# Reading a Helical Interface on Tetratricopeptide Repeat Protein 38

## The surface to be covered

The target is tetratricopeptide repeat protein 38, or one domain of it.

Target sequence: MAQTVGIAMCQAMIEYDQGNYDQAMELLYPLRYRIVDIGGSDAQRDLFNQLLIHTALKSDNKRHQKLGRCLLVERDSLRLDSPMTQRLQQTAMALHL

The binder is a minibinder of 91 residues.

Starting binder: SILNAALPKDAVLKALFRAFFSIGIPPDVEPELAQYYYVLFKMYKKYLKEKGEDTSEVEKVLAKLKKKAEPYLSEDSKKSVESIIDFLLNN

Backbone model:
Amino acid sequence: MAQTVGIAMCQAMIEYDQGNYDQAMELLYPLRYRIVDIGGSDAQRDLFNQLLIHTALKSDNKRHQKLGRCLLVERDSLRLDSPMTQRLQQTAMALHL
Amino acid sequence: SILNAALPKDAVLKALFRAFFSIGIPPDVEPELAQYYYVLFKMYKKYLKEKGEDTSEVEKVLAKLKKKAEPYLSEDSKKSVESIIDFLLNN
């Protein structure tokens, strides 16, 4: 279980570094619930969510872009008055809408 | 184990540092989270030095993050980031 998650994350980071954001998103998105269920640290959860959000926003796939906007709404509700979240929401609106 | 050993550790580490560095220099990151980015990018600086590569861009990011991160930095901050890297490299 944990080995499969670790390999998918490693491959996703390699895809992200290569600019393959749609592929990286397909690898990362299914892991979202598994990382939370494993009880990751605050650092693990936030770093994962930042990678996921940025991957989604950079993907050319419209479904990924919508998921990215949803992830930002969720972050805004969990972290009130976050300048970073607000900036990323403005960026997503400018790029995708 | 076997699946983790199939991926080159240096390639994973390089991709990790480059991905998070390219996400954006987050001067507007929440202060309590800045500590994790600071630790991560200090590790990136060390990685670049060991490879003989230029560190000037990561040093600029570290300078911007230092003030936000310092009040929160602890041994737990370092361990949290190190465990992510260990998980990726040995998992």

The binder covers a mostly helical surface of the target. Its center is nonpolar, with Met9, Cys10 and Met13 on one target helix and Ala43, Leu47 and Leu51 on another. Charged residues lie around it: Asp17, Asp46, Arg75, Arg79 and Arg87. The binder meets the center with helix 1, helix 2 and helix 4, while the loop between helices 1 and 2 reaches Met84 and the arginines.

All structures here are computed, and so are the outcomes: each reflects how well a structure prediction model rates a variant's interface, not a measurement. Each trial changes the template, meaning the best design so far. Try to guess each result from the chemistry before reading on.

## Helix 1 and the loop that follows it

Trial 1 is Arg18→Asn, on binder helix 1. In the template, Arg18 packs against the target's Asp17 and forms a salt bridge with it. The swap is predicted to be neutral, and the template stays as it is. Asn18 still touches Asp17 and now hydrogen-bonds to it, which probably makes up for the lost charge pairing.

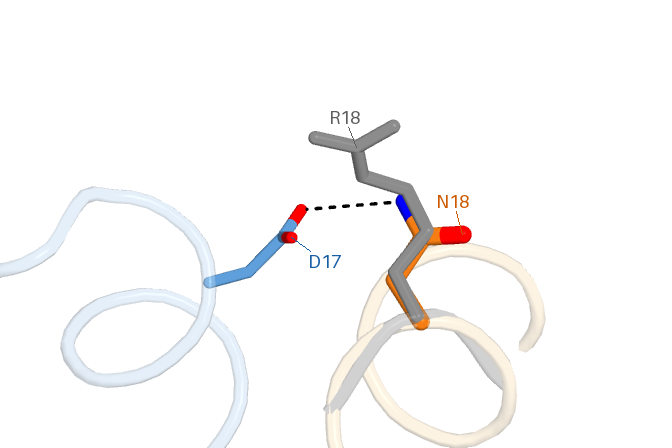
Close-up of Arg18→Asn, with the old side chain in gray, the new one in orange and the target's Asp17 in blue. Each close-up shows one of several predicted models, with close polar atoms joined by dashes; a bond that most other predictions lack is treated as absent in the text.

Trial 2 makes two swaps together, Val29→Ile in the loop and Tyr37→His on helix 2. Val29 touches the target's Met84, and Tyr37 packs on its Leu47. By the model, the pair is more likely to bind, so it becomes the new template. Ile29 keeps to Met84; His37 stays on Leu47 and adds a hydrogen bond to the target's Gln50. That bond may help, but the trial can't divide the credit between the two swaps.

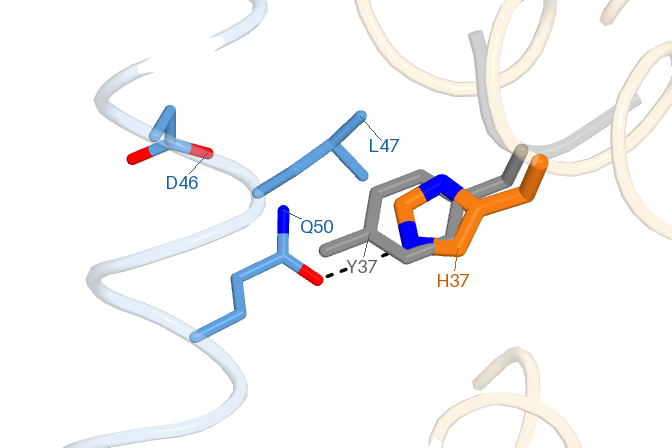
Close-up of Tyr37→His, with the target's Asp46, Leu47 and Gln50.

Trial 3 is Ala19→Trp, in the middle of helix 1, where the small Ala19 rests on the target's Tyr16. This swap is predicted to be strongly deleterious, and the template is kept. Trp19 actually touches more of the target: Met13, Tyr16, Leu28 and Leu51. Extra contact is evidently not enough here, and the likeliest problem is the sheer size of the side chain.

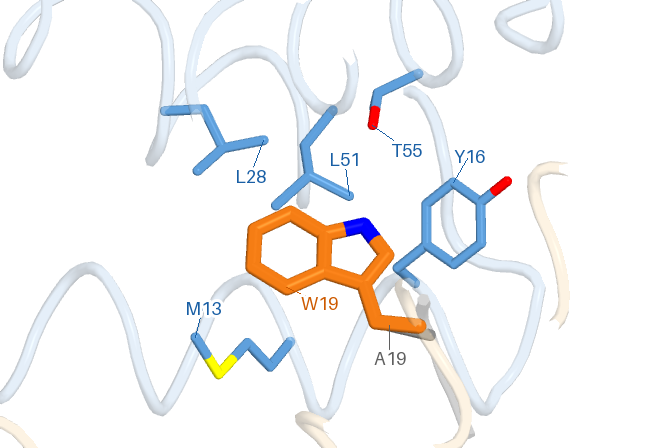
Close-up of Ala19→Trp, with the target's Met13, Tyr16, Leu28, Leu51 and Thr55.

## Helix 4 and the loop at residue 30

Trial 4 is Leu88→Lys, near the end of helix 4. Leu88 packs among three nonpolar target residues, Met9, Cys10 and Met13. The variant is less likely to bind, by the model, and is set aside. Lys88 keeps only Met9, and a charged side chain is probably a poor match for so nonpolar a patch.

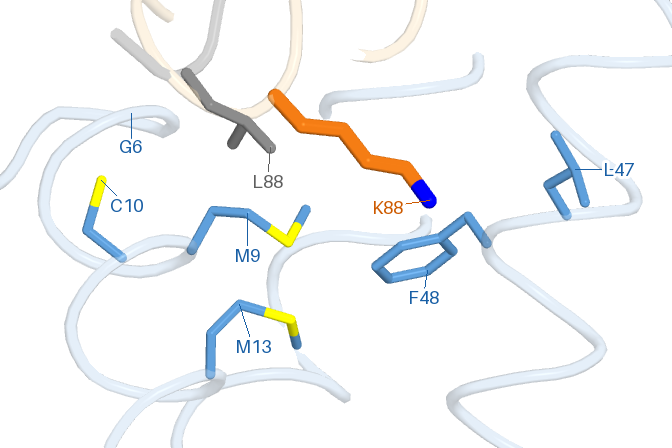
Close-up of Leu88→Lys, with the target's Gly6, Met9, Cys10, Met13, Leu47 and Phe48.

Trial 5 combines Glu30→Asp in the loop with Ser80→Lys on helix 4. Glu30 forms a salt bridge with the target's Arg75 and a hydrogen bond to its Ser82, while the backbone of Ser80 hydrogen-bonds to Gln44. Together the swaps are predicted to be strongly deleterious, and the template does not change. Asp30 only just reaches the target's Arg79, perhaps because its side chain is shorter. Lys80 now lies against Ser41 and Ala43, without the backbone bond. Either swap could be responsible, or both.

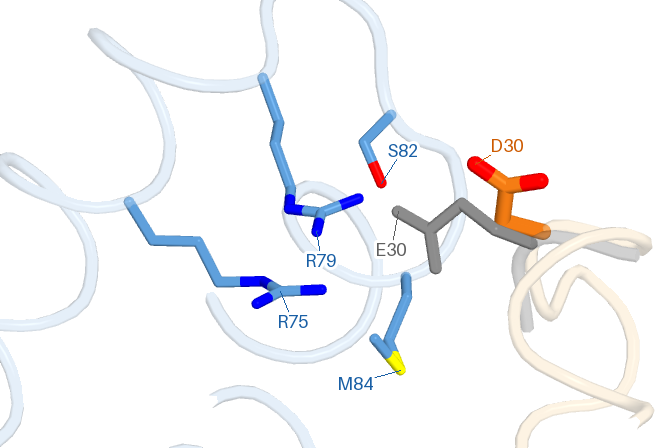
Close-up of Glu30→Asp, with the target's Arg75, Arg79, Ser82 and Met84.

## The middle of helices 1 and 2

Trial 6 returns to helix 2 with His37→Phe. In the template, His37 packs on the target's Leu47 and hydrogen-bonds to Gln50. The swap is predicted to be beneficial, and Phe37 enters the template. The hydrogen bond is gone, but Phe37 packs on both Leu47 and Gln50 as the binder shifts slightly. A nonpolar side chain probably suits Leu47 better.

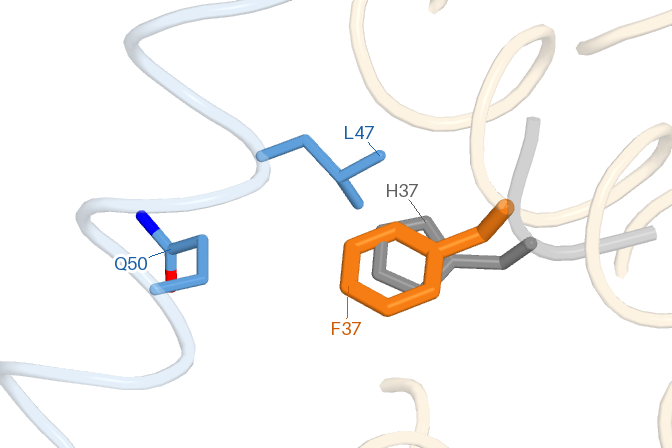
Close-up of His37→Phe, with the target's Leu47 and Gln50.

Trial 7 pairs Ala19→Ser with Ser22→Ala, both on helix 1. Ala19 sits on the target's Tyr16, and Ser22 hydrogen-bonds to that same residue. The model sees hardly any difference, so the template stands. Ser19 still packs on Tyr16 and gains a hydrogen bond to the backbone of Met13, whereas Ala22 makes only marginal contact with Tyr16 and Lys58. One polar contact gained for one lost may explain the balance.

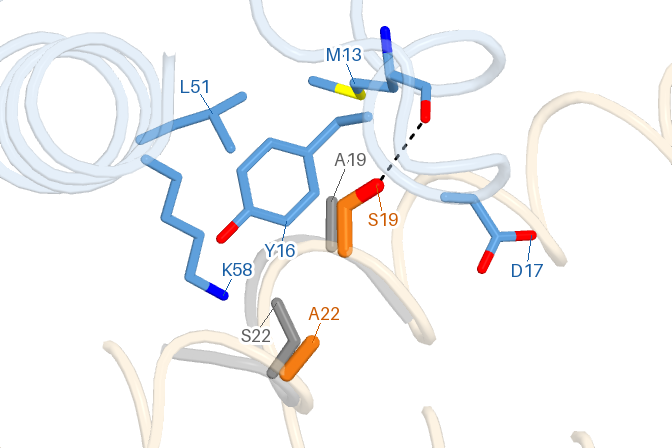
Close-up of Ala19→Ser and Ser22→Ala, with the target's Met13, Tyr16, Asp17, Leu51 and Lys58.

Trial 8 is Tyr36→Asp, on helix 2, where Tyr36 packs on the target's Ala43. The variant is far less likely to bind, by the model, and the template is unchanged. Asp36 loses Ala43 and comes only faintly near Gln44. A small charged group is probably a poor replacement for a broad aromatic ring against alanine.

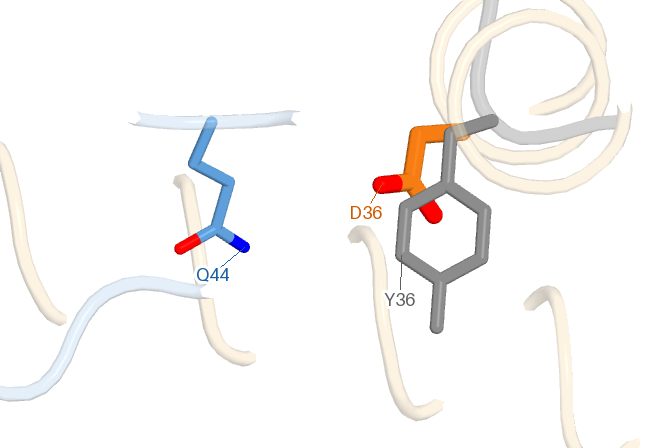
Close-up of Tyr36→Asp, with the old binder laid onto the new pose and the target's Gln44 drawn.

Trial 9 is Phe37→Leu, one position along. Phe37 packs on the target's Leu47 and Gln50. This swap is predicted to be neutral, and the template keeps Phe37. Leu37 holds on to Leu47 but lets go of Gln50. Both side chains are nonpolar, which may be what matters most beside Leu47.

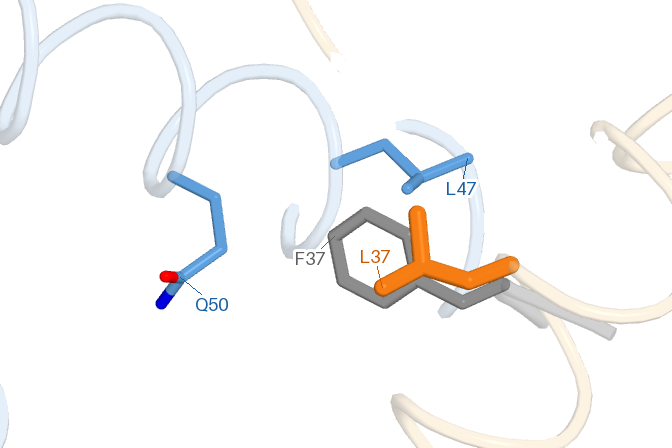
Close-up of Phe37→Leu, with the target's Leu47 and Gln50.

Trial 10 is Tyr36→Arg, at the position that rests on the target's Ala43. It is predicted to be strongly deleterious, so Tyr36 remains. Arg36 touches both Ala43 and Leu47, so lost contact is not the explanation. Its charge beside these nonpolar residues is the more likely fault, in keeping with the result for Asp36.

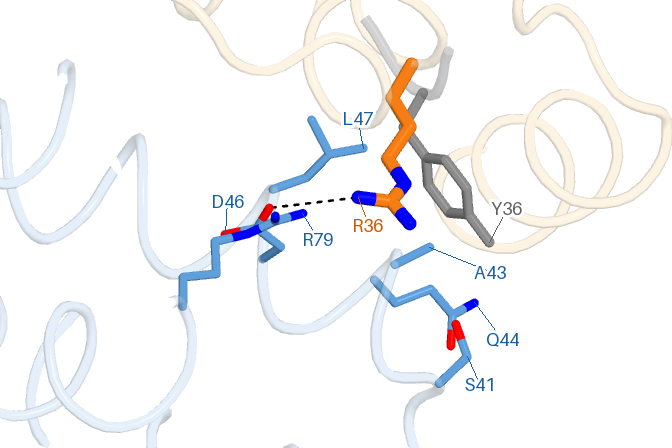
Close-up of Tyr36→Arg, with the target's Ser41, Ala43, Gln44, Asp46, Leu47 and Arg79.

## Helices 1 and 2 beside Leu47 and Cys10

Trial 11 is Leu33→Phe, near the start of helix 2. Leu33 packs on the target's Asp46, Leu47 and Gln50. By the model, the variant is much less likely to bind, and the template is retained. Phe33 meets Asp46 and Arg79 instead, giving up Leu47 and Gln50. A larger nonpolar ring between two charged residues is probably badly placed.

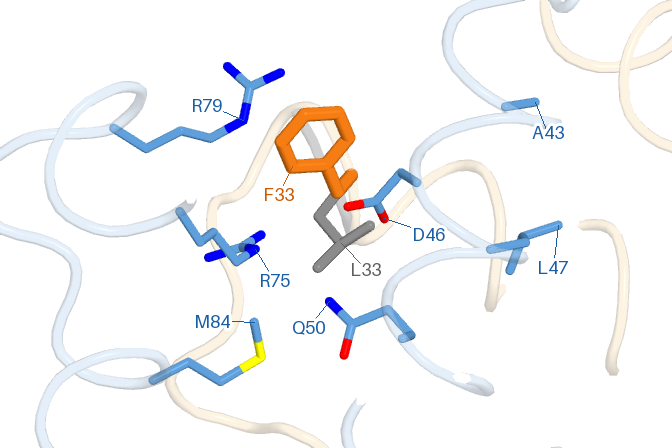
Close-up of Leu33→Phe, with the target's Ala43, Asp46, Leu47, Gln50, Arg75, Arg79 and Met84.

Trial 12 joins Val12→Phe, at the start of helix 1, with Leu88→Ile on helix 4. Val12 packs on the target's Cys10, and Leu88 on its Met9. The pair is predicted to be strongly deleterious and is not carried forward. Yet Phe12 touches both Met9 and Cys10, and Ile88 stays on Met9. These contacts don't explain the drop, nor does the trial show which swap causes it.

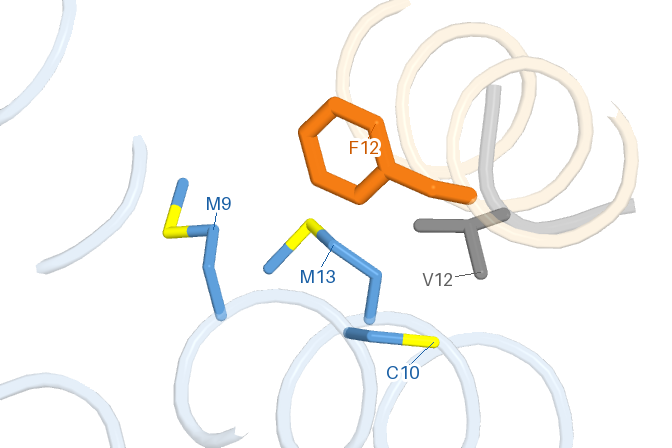
Close-up of Val12→Phe, with the target's Met9, Cys10 and Met13.

Trial 13 is Ile23→Val, toward the end of helix 1. Ile23 packs on the target's Gln50, Leu51 and His54. Though modest in size, this swap is predicted to be strongly deleterious, and Ile23 stays. Val23 still reaches Leu51 and His54 but no longer Gln50. The smaller side chain may fill the site less well, though that seems a thin reason for so large a drop.

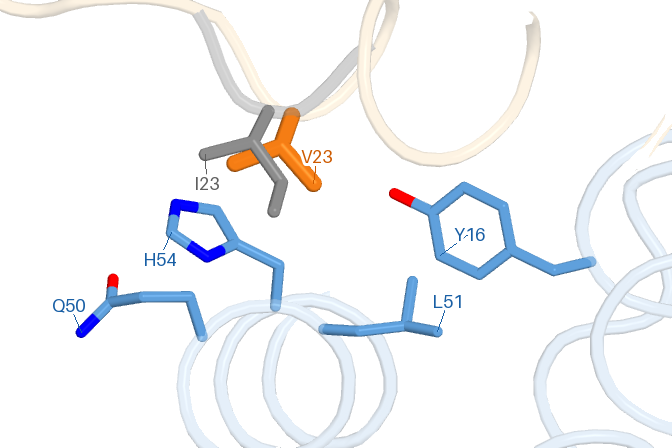
Close-up of Ile23→Val, with the target's Tyr16, Gln50, Leu51 and His54.

## The charged rim and its neighbors

Trial 14 makes two swaps, Glu30→Tyr in the loop and Ser80→Leu on helix 4. Glu30 has its salt bridge with the target's Arg75, contact with Arg79 and a hydrogen bond to Ser82; Ser80 packs on Gln44 and bonds to it through its backbone. The combination is far less likely to bind, by the model, and the template holds. The model cannot place this variant reliably, so no new contacts can be read. Losing the negative charge near two arginines may contribute, but Ser80→Leu is not ruled out.

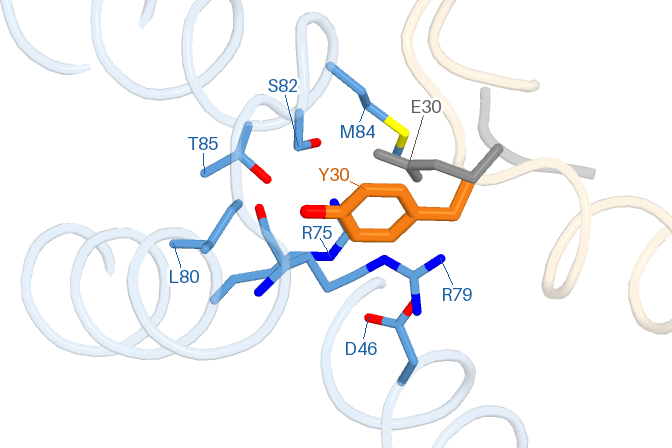
Close-up of Glu30→Tyr, with the variant laid onto the earlier design's pose and the target's Asp46, Arg75, Arg79, Leu80, Ser82, Met84 and Thr85.

Trial 15 combines Ile23→Thr on helix 1 with Glu30→Leu in the loop. Ile23 packs on the target's Gln50, Leu51 and His54, and Glu30 has the polar contacts just described. The double swap is predicted to be strongly deleterious, leaving the template as it was. Again the predicted placement is too uncertain to interpret. One swap makes a nonpolar site more polar and the other removes a charge facing arginines; either could hurt.

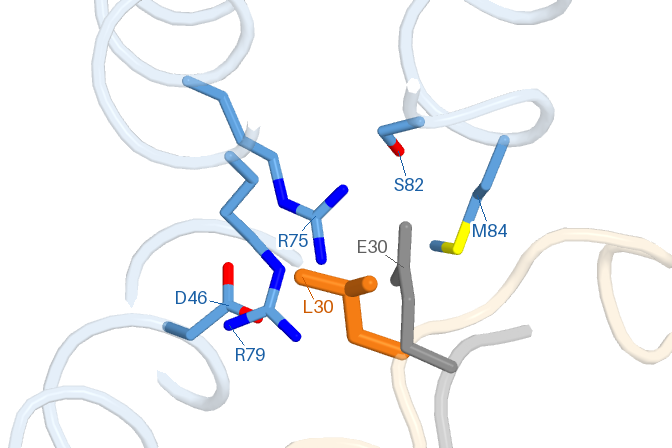
Close-up of Glu30→Leu, with the variant laid onto the earlier design's pose and the target's Asp46, Arg75, Arg79, Ser82 and Met84.

Trial 16 is Val12→Tyr, alone, at the helix 1 position that packs on the target's Cys10. It is predicted to be strongly deleterious, and Val12 is kept. With no dependable pose, the new contacts are unknown. Tyr is much larger than Val, so crowding is a reasonable guess.

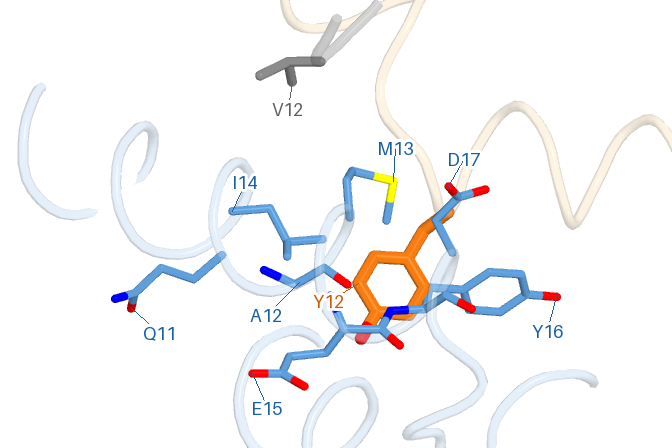
Close-up of Val12→Tyr, with the variant laid onto the earlier design's pose and the target's Gln11, Ala12, Met13, Ile14, Glu15, Tyr16 and Asp17.

Trial 17 is Leu33→Asp, on helix 2, where Leu33 packs on the target's Asp46, Leu47 and Gln50. The variant is more likely to bind, by the model, and becomes the template. Asp33 forms a salt bridge with the target's Arg79 and packs on Met84, although it also sits close to the like-charged Asp46. The pairing with Arg79 probably outweighs that repulsion.

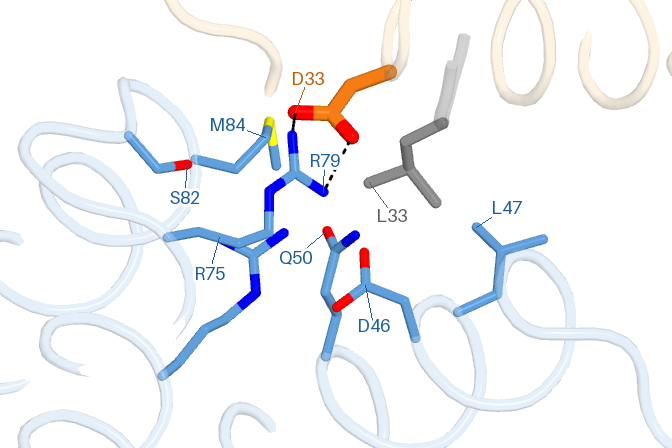
Close-up of Leu33→Asp, with the target's Asp46, Leu47, Gln50, Arg75, Arg79, Ser82 and Met84.

Trial 18 is Arg18→Tyr, on helix 1, where Arg18 packs on the target's Asp17 and forms a salt bridge with it. The swap is predicted to be strongly deleterious, so Arg18 stays. No reliable pose shows what Tyr18 touches. Since Asn18 was neutral in an earlier template, lost charge alone is a doubtful cause; the bulky ring may be the trouble.

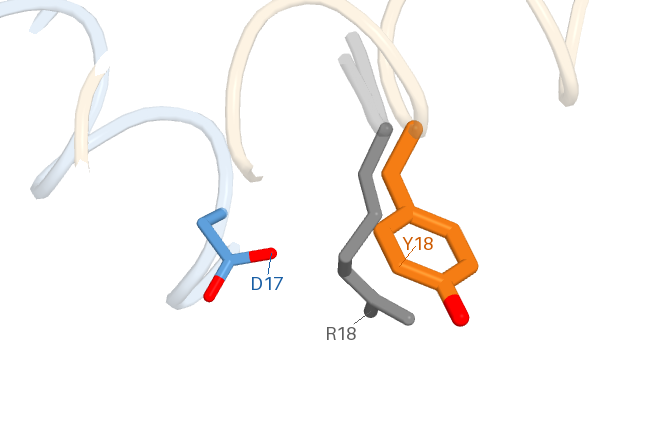
Close-up of Arg18→Tyr, with the target's Asp17.

## The whole interface

The best design is the one from trial 17. It differs from the starting binder by Val29→Ile, Leu33→Asp and Tyr37→Phe, and is predicted to be far more likely to bind.

Final binder: SILNAALPKDAVLKALFRAFFSIGIPPDIEPEDAQYFYVLFKMYKKYLKEKGEDTSEVEKVLAKLKKKAEPYLSEDSKKSVESIIDFLLNN

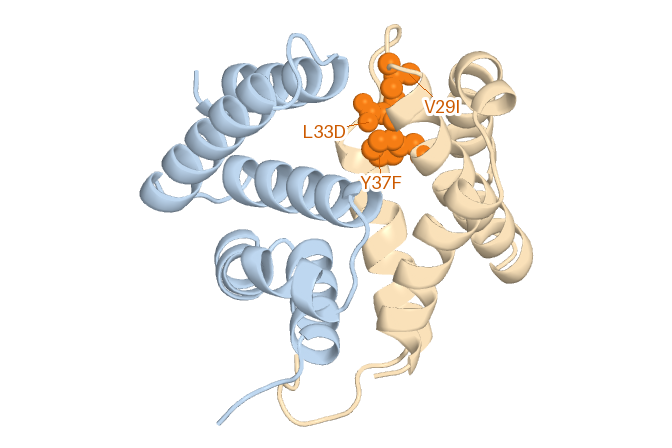
The whole final complex, with the target in pale blue, the binder in pale orange and the side chains that differ from the start as orange spheres.

## What this target wants from a binder

Against the target's nonpolar center, the predictions favor nonpolar side chains of the right size. Position 37, facing Leu47, does well with Phe and about equally well with Leu. Position 36, on Ala43, favors Tyr over either charged residue tried. Position 88, near Met9 and Cys10, favors Leu over Lys; Ile there remains unresolved, since it was tried only alongside Val12→Phe.

Helix 1 needs a close fit. Position 23 favors Ile, even over Val. Position 12 favors Val over Tyr, and probably over Phe. Position 19 should stay small: Ala suits it, Ser appears tolerable, and Trp is strongly disfavored.

At the rim, charge should answer charge. Asp33 pairs with the target's Arg79, and in the final model Glu30 and Glu32 do too. Every replacement of Glu30 fared badly, but always beside a second swap, so its importance is likely rather than shown. Position 18, facing Asp17, accepts Arg or Asn but not Tyr. Ile29, next to Met84, arrived together with a change at position 37, so its own value is unknown.

The predictions warn against charge in the nonpolar center, bulky rings at tight helix 1 positions, and counting contacts as if more were always better.